# Nanobody variants against phosphocarrier protein NPr

Target, phosphocarrier protein NPr: MTKFSLEIVNIKGLHARASAKLVEVVEGFDASAEVSKDGMSASGDSIMGLLMLAASKGSFIEVETDGPDADALAEALTALVANRFGEET

Starting nanobody, numbered sequentially rather than by an antibody scheme: QLQLVETGGGLVKPGGSLRLSCVVSGFPVGKYAMAWVRQAPGKELEWVSSIHDLVGDIYYEDSVKGRFTISTDNAKNTLYLQMSSLKPEDTAVYYCARERYLGTDSEIVHWGQGTQVTVSS

Co-folded model of the target and the binder:
């Protein structure tokens, strides 16, 4: 079980395409993620749940990963958010 | 049981090409950040290129951009570095490595024994 905090740095924040990319990355690992903001949480495999967090640029999300690949998933999610979910802005 | 084995080095003339391979055992290359680093005689280690296939990240050191291409083949669990337009300055031992990101930092957590690349007339 790995807990960490990530700052949202892309302009559109955790919108539909970013959420879909996050789910895609999570599905590549034998692990699960729970993403939280402002007392709300969502599973890392739920695009709609992630969208409802409404995480905008400059806000922080709290992430907890669990499972055999929990550490590898934490590394991948850290890289994904830092790279603006693959968006140029 | 973790093992990274680099091959493909050798002697090549300036302007030539080589493809380095790194066969990995013990973890899937596509799920981790992987890197090539090199060390020229009497110099410090220099980062060359990184890839995280699943995340979609690829980065190059400025002096190799446009000449080197990093890639993976997940079916063979192999990391590649295609080098072209080689220069004498590229002479070094090249190491395959796994990186771990620590927020704004990264560290090398596993690496191989290296393969010698010599670019000389």
């Amino acid at each position: 079980m790995t807990k960490f905090s990530l700052e949202i740095v892309n302009i559109k924040g955790l919108h539909a395409r970013a959420s879909a990319k996050l789910v895609e990355v999570v599905e590549g690992f034998d692990a699960s993620a729970e993403v939280s903001k402002d007392g709300m949480s969502a599973s890392g495999d739920s695009i709609m749940g992630l969208l409802m967090l409404a995480a905008s640029k400059g806000s922080f999300i709290e992430v907890e990963t669990d499972g055999p690949d929990a550490d590898a998933l934490a590394e991948a999610l850290t890289a994904l958010v830092a790279n603006r979910f693959g968006e140029e802005t | 049981q973790l093992q990274l084995v680099e091959t493909g080095g050798g002697l090549v003339k300036p302007g030539g090409s080589l493809r380095l391979s790194c066969v990995v055992s013990g973890f899937p290359v596509g799920k981790y950040a992987m890197a090539w680093v090199r060390q020229a005689p009497g110099k410090e280690l220099e980062w060359v290129s990184s890839i995280h296939d699943l995340v979609g990240d690829i980065y190059y050191e400025d002096s190799v951009k446009g000449r080197f291409t990093i890639s993976t083949d997940n079916a063979k669990n192999t990391l590649y570095l295609q080098m072209s337009s080689l220069k004498p300055e590229d002479t070094a031992v090249y190491y395959c490595a796994r990186e771990r990101y620590l927020g704004t930092d990264s560290e090398i957590v596993h690496w191989g024994q290296g393969t010698q690349v010599t670019v000389s007339s």

Every structure and binding outcome here was computed, and none was measured.

## Val55Tyr and Tyr59Leu

Both changes fell in the binder's CDR2 loop, where Val55 sat against target Ala76, Ala79 and Leu80, and Tyr59 grazed target Asn83. The variant was predicted to perform worse than the starting design, which remained the incumbent. No reliable pose emerged. Tyrosine may have been too large for the hydrophobic patch that held valine, but its effect could not be separated from that of Tyr59Leu.

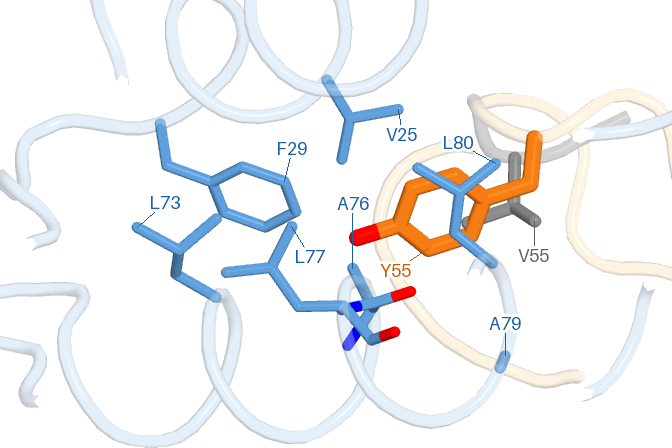
Val55Tyr laid onto the incumbent's pose, with the old side chain gray, the new one orange and target residues, including Ala76, Ala79 and Leu80, blue. The close-ups each come from a single predicted structure, whose polar contacts are dashed; the text goes by what most predictions agree on, which may be fewer bonds.

## Arg100His

Histidine replaced Arg100 of CDR3, which lay against target Glu75. The change weakened predicted binding, and the nanobody could not be placed with confidence. Histidine is shorter than arginine and mostly neutral, so it was probably a poorer partner for the acidic glutamate.

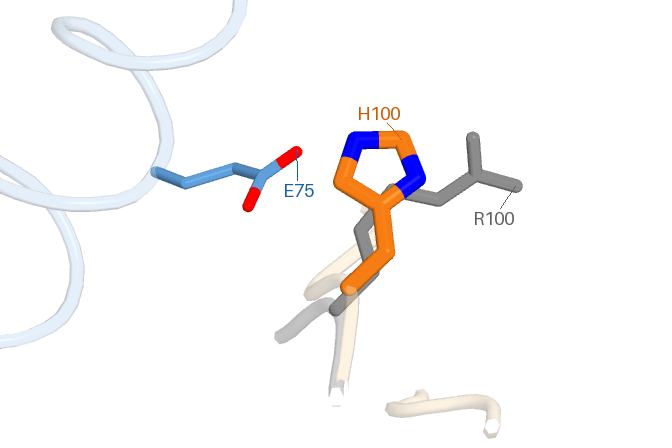
Arg100His laid onto the incumbent's pose, beside target Glu75.

## Val29Ile

This change added one carbon to Val29 of CDR1, which had no consistent contact with the target. With Val29Ile, modelled binding came out weaker than for the incumbent, and the pose was uncertain. The contacts did not explain the loss, though an effect on loop shape was possible.

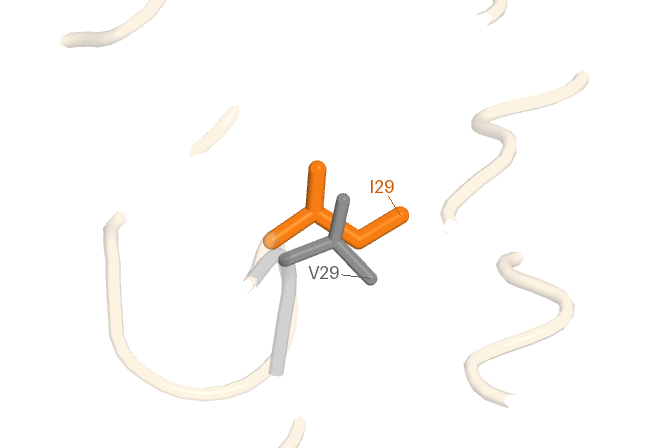
Val29Ile, with no target residue near enough to draw.

## His52Asn and Leu54Ile

Two CDR2 residues changed together: His52, which brushed target Ala76, and Leu54, which rested on target Gly28 and Phe29. In the prediction, this variant performed worse than the incumbent and had no dependable pose. Isoleucine branches closer to the backbone than leucine and may have fitted Phe29 less well, while asparagine removed the histidine ring. Either change could have been responsible.

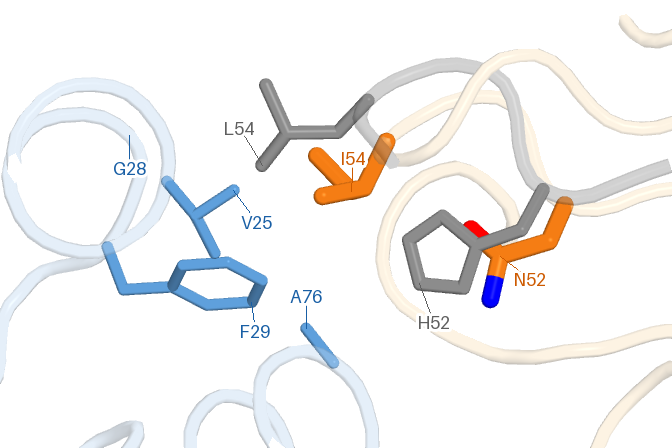
His52Asn and Leu54Ile near target Val25, Gly28, Phe29 and Ala76.

## Tyr101Ile

Tyr101 of CDR3, which leaned on target Ala79, became isoleucine. The change strengthened predicted binding, and this variant became the incumbent. Ile101 kept the contact with Ala79 and also reached target Glu75 and Thr78. A compact, branched side chain probably settled between these neighbouring turns of the target helix more easily than a broad aromatic ring.

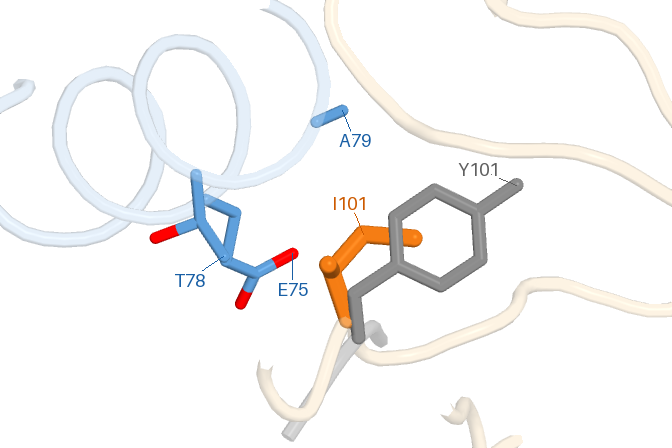
Tyr101Ile with target Glu75, Thr78 and Ala79.

## His52Tyr

Binder His52, only lightly in touch with target Ala76, was exchanged for tyrosine. With His52Tyr, computed binding came out weaker than for the incumbent, and no trustworthy complex was obtained. The longer ring may have needed more room than there was between CDR2 and the target helix.

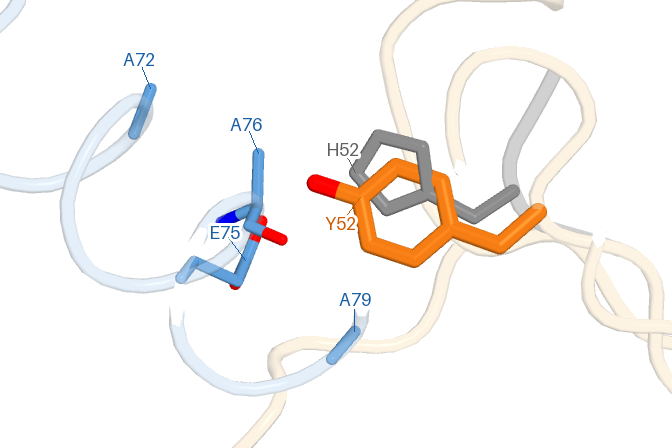
His52Tyr beside target Ala72, Glu75, Ala76 and Ala79.

## Lys31Tyr

Tyrosine replaced Lys31 of CDR1, which lay along target Phe29 and formed a salt bridge with target Asp69. The variant was predicted to perform far worse than the incumbent. Its placement on the target was unresolved. Lysine offers a flexible hydrocarbon stem and a positive tip, and a bulky, neutral ring probably could not stand in for that combination.

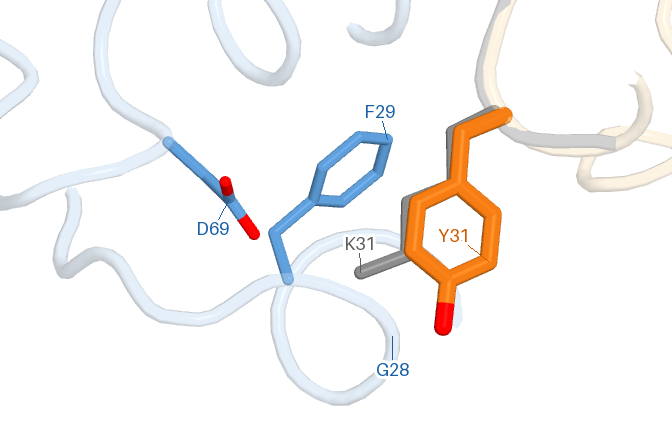
Lys31Tyr laid onto the incumbent's pose, near target Gly28, Phe29 and Asp69.

## Glu99Leu and Ile101Tyr

In CDR3, Glu99 had only a glancing contact with target Glu75, while Ile101 met target Glu75, Thr78 and Ala79. Changing them to leucine and tyrosine greatly weakened predicted binding and left no reliable pose. The return to Tyr101 probably contributed, since isoleucine had already outperformed it in a direct comparison. The effect of Leu99 alone remained unknown.

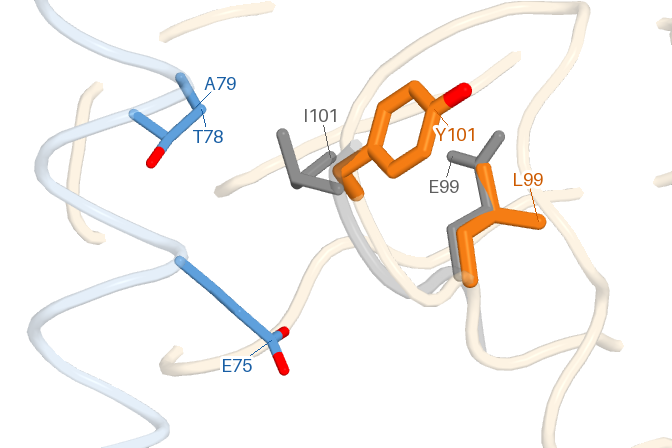
Glu99Leu and Ile101Tyr laid onto the incumbent's pose, with target Glu75, Thr78 and Ala79.

## Asp57Glu

Asp57 of CDR2 sat against target Asn83 and hydrogen-bonded to it, and the change to glutamate kept its charge while adding a methylene. With Asp57Glu, predicted binding came out weaker than for the incumbent. The complex was too uncertain to assign contacts. A longer acidic side chain may have been hard to accommodate so close to Asn83.

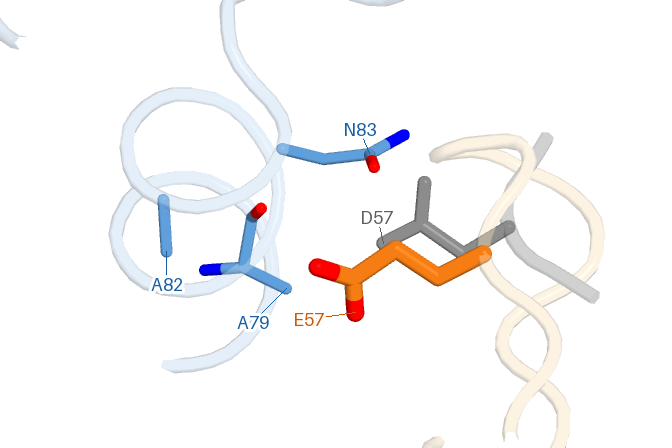
Asp57Glu near target Ala79, Ala82 and Asn83.

## Val55Ile

Binder Val55, nestled among target Ala76, Ala79 and Leu80, was enlarged to isoleucine. The modelled variant performed worse than the incumbent and gave no well-defined pose. Both residues are hydrophobic and branched, so size was the likely problem. A tight site would also fit the earlier result for the variant carrying Tyr55.

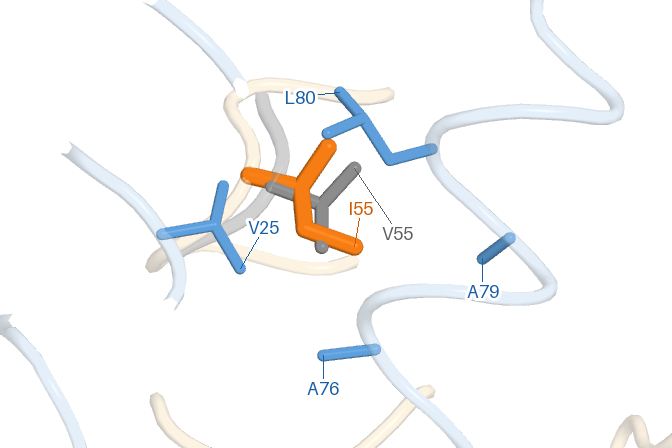
Val55Ile among target Val25, Ala76, Ala79 and Leu80.

## Leu54Tyr

Tyrosine took the place of binder Leu54, which contacted target Gly28 and Phe29. The change sharply weakened computed binding, and the nanobody's position could not be established. Although aromatic rings can pair favorably, the space beside Phe29 apparently suited leucine better than a larger ring with a polar hydroxyl.

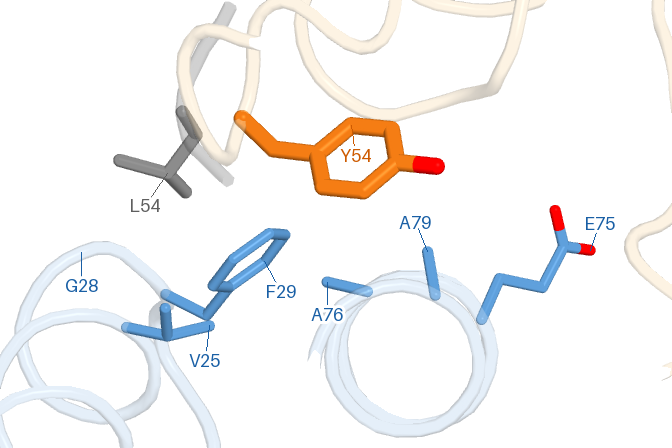
Leu54Tyr with nearby target residues, including Val25, Gly28 and Phe29.

## Asp57Ala and Glu99Ile

This variant replaced two acidic binder residues: Asp57, hydrogen-bonded to target Asn83, and Glu99, in marginal contact with target Glu75. With both changes, predicted binding came out far stronger than for the incumbent, and both were carried forward.

Ala57 lost the hydrogen bond but stayed against Asn83, and Ile99 still only skimmed Glu75. Elsewhere, binder His52 settled onto target Ala76 and Ala79, and binder Leu102 reached target Thr2. Removing negative charge near an acidic target surface may have let the loops seat more closely. Neither change was tried alone, so the gain belonged to the pair.

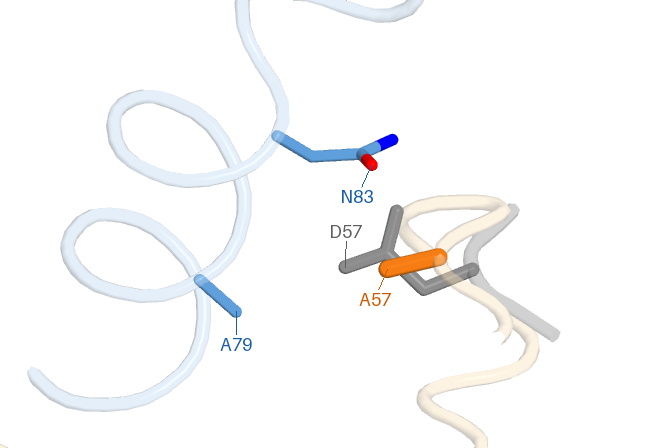
Asp57Ala beside target Ala79 and Asn83.

## Ala33Leu

Ala33 of CDR1, which made no lasting contact with the target, became leucine. The variant was predicted to perform better than the incumbent and took its place. Leu33 had no consistent target contact either, so the contacts left the gain unexplained. The larger side chain may have filled space within the nanobody and steadied its loops.

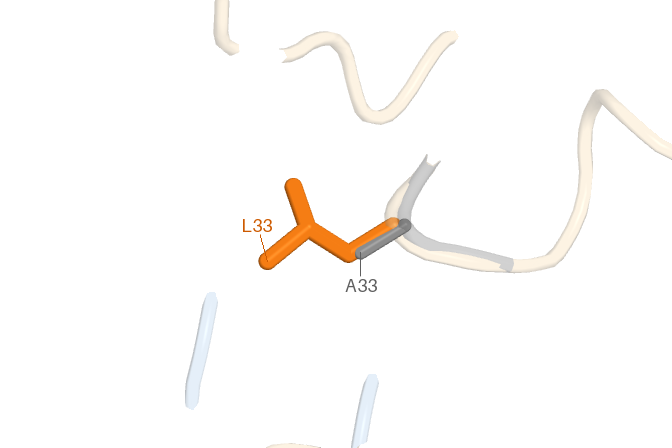
Ala33Leu, with no target residue close enough to show.

## Arg100Lys

Binder Arg100, still alongside target Glu75, was changed to lysine. The change left predicted binding about the same, and the incumbent kept its arginine. Lys100 also lay against Glu75. Together with the histidine result, this suggested that a long, positive side chain mattered more than arginine's particular head group.

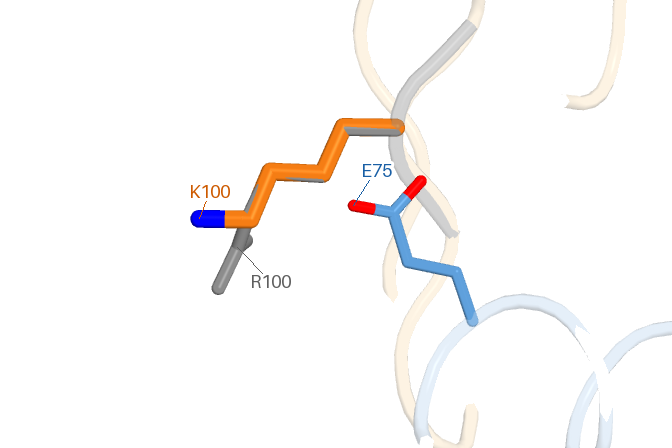
Arg100Lys beside target Glu75.

## Ile101Met

Methionine replaced binder Ile101, which in this incumbent rested on target Thr78 and Ala79. With Ile101Met, modelled binding came out weaker than for the incumbent. Met101 touched the same two residues, so the contacts did not account for the difference. The more flexible methionine may have fitted less snugly or lost more freedom on binding.

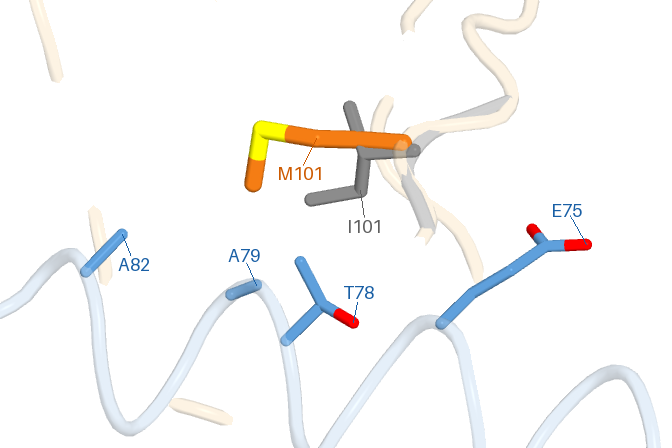
Ile101Met with target Glu75, Thr78, Ala79 and Ala82.

## Leu102Ala

Leu102 of CDR3, which spanned target Thr2, Phe4 and Ala74, was trimmed to alanine. The variant was predicted to perform far worse than the incumbent. Of those three partners, Ala102 retained only Phe4. Binder Tyr59 also lost a hydrogen bond to target Asn83, and binder Ile101 lost contact with target Ala79, although the backbone of binder Gly56 gained a hydrogen bond to Asn83. Leucine probably anchored CDR3 between the target's strand and helix, so that shortening it shifted the wider interface.

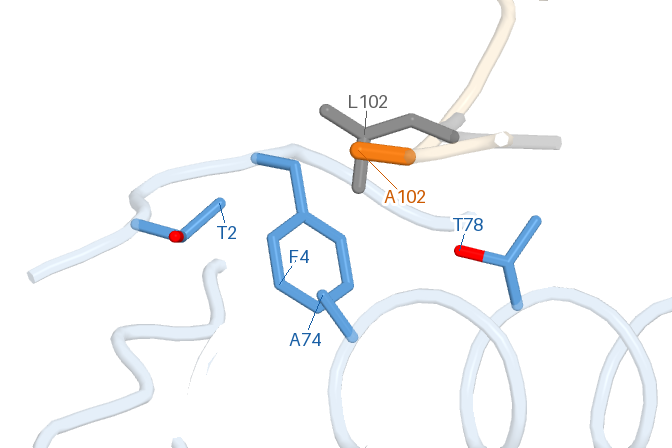
Leu102Ala near target Thr2, Phe4, Ala74 and Thr78.

## Ala33Leu, Asp57Ala, Glu99Ile and Tyr101Ile together

The best design overall carried these four changes. It was predicted to bind far better than the starting nanobody, and its interface was modelled with confidence.

Final sequence: QLQLVETGGGLVKPGGSLRLSCVVSGFPVGKYLMAWVRQAPGKELEWVSSIHDLVGAIYYEDSVKGRFTISTDNAKNTLYLQMSSLKPEDTAVYYCARIRILGTDSEIVHWGQGTQVTVSS

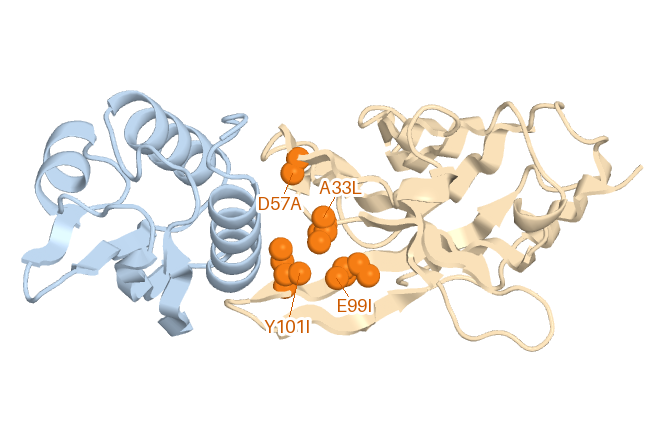
The whole final complex, with the target pale blue, the binder pale orange and the side chains that differ from the start as orange spheres.

## What the predictions favored

The predictions favored closely sized hydrophobic side chains along the target helix running from Ala72 to Asn83. Valine was preferred at binder position 55, where it met target Val25, Ala76, Ala79 and Leu80. Isoleucine at binder position 101 outperformed both tyrosine and methionine against target Thr78 and Ala79. Beside the helix, binder Leu54 covered target Phe29, and binder Leu102 supplied the reach to span target Thr2, Phe4 and Ala74. Histidine was the best residue tried at binder position 52, facing target Ala76 and Ala79.

Around this core, the predictions favored long, positive side chains and fewer acids. Binder Arg98, never varied, formed a salt bridge with target Glu75, and either arginine or lysine served at position 100. Binder Lys31 was strongly preferred to tyrosine, although in the final complex it engaged target Phe29 and the Gly28 backbone without the Asp69 salt bridge. In the binder, Ala57 and Ile99 were favored as a pair over the original acids, and Leu33 helped without a steady target contact. Binder Tyr32 rested on target Ala72, while binder Tyr59 and the Gly103 backbone hydrogen-bonded to target Asn83 and Thr78 respectively, but none of these three was changed on its own.

The predictions argued against tyrosine at binder positions 31, 52, 54 and 101, against even one extra carbon on Val29, Val55 or Asp57, against histidine at 100, and against cutting Leu102 back to alanine.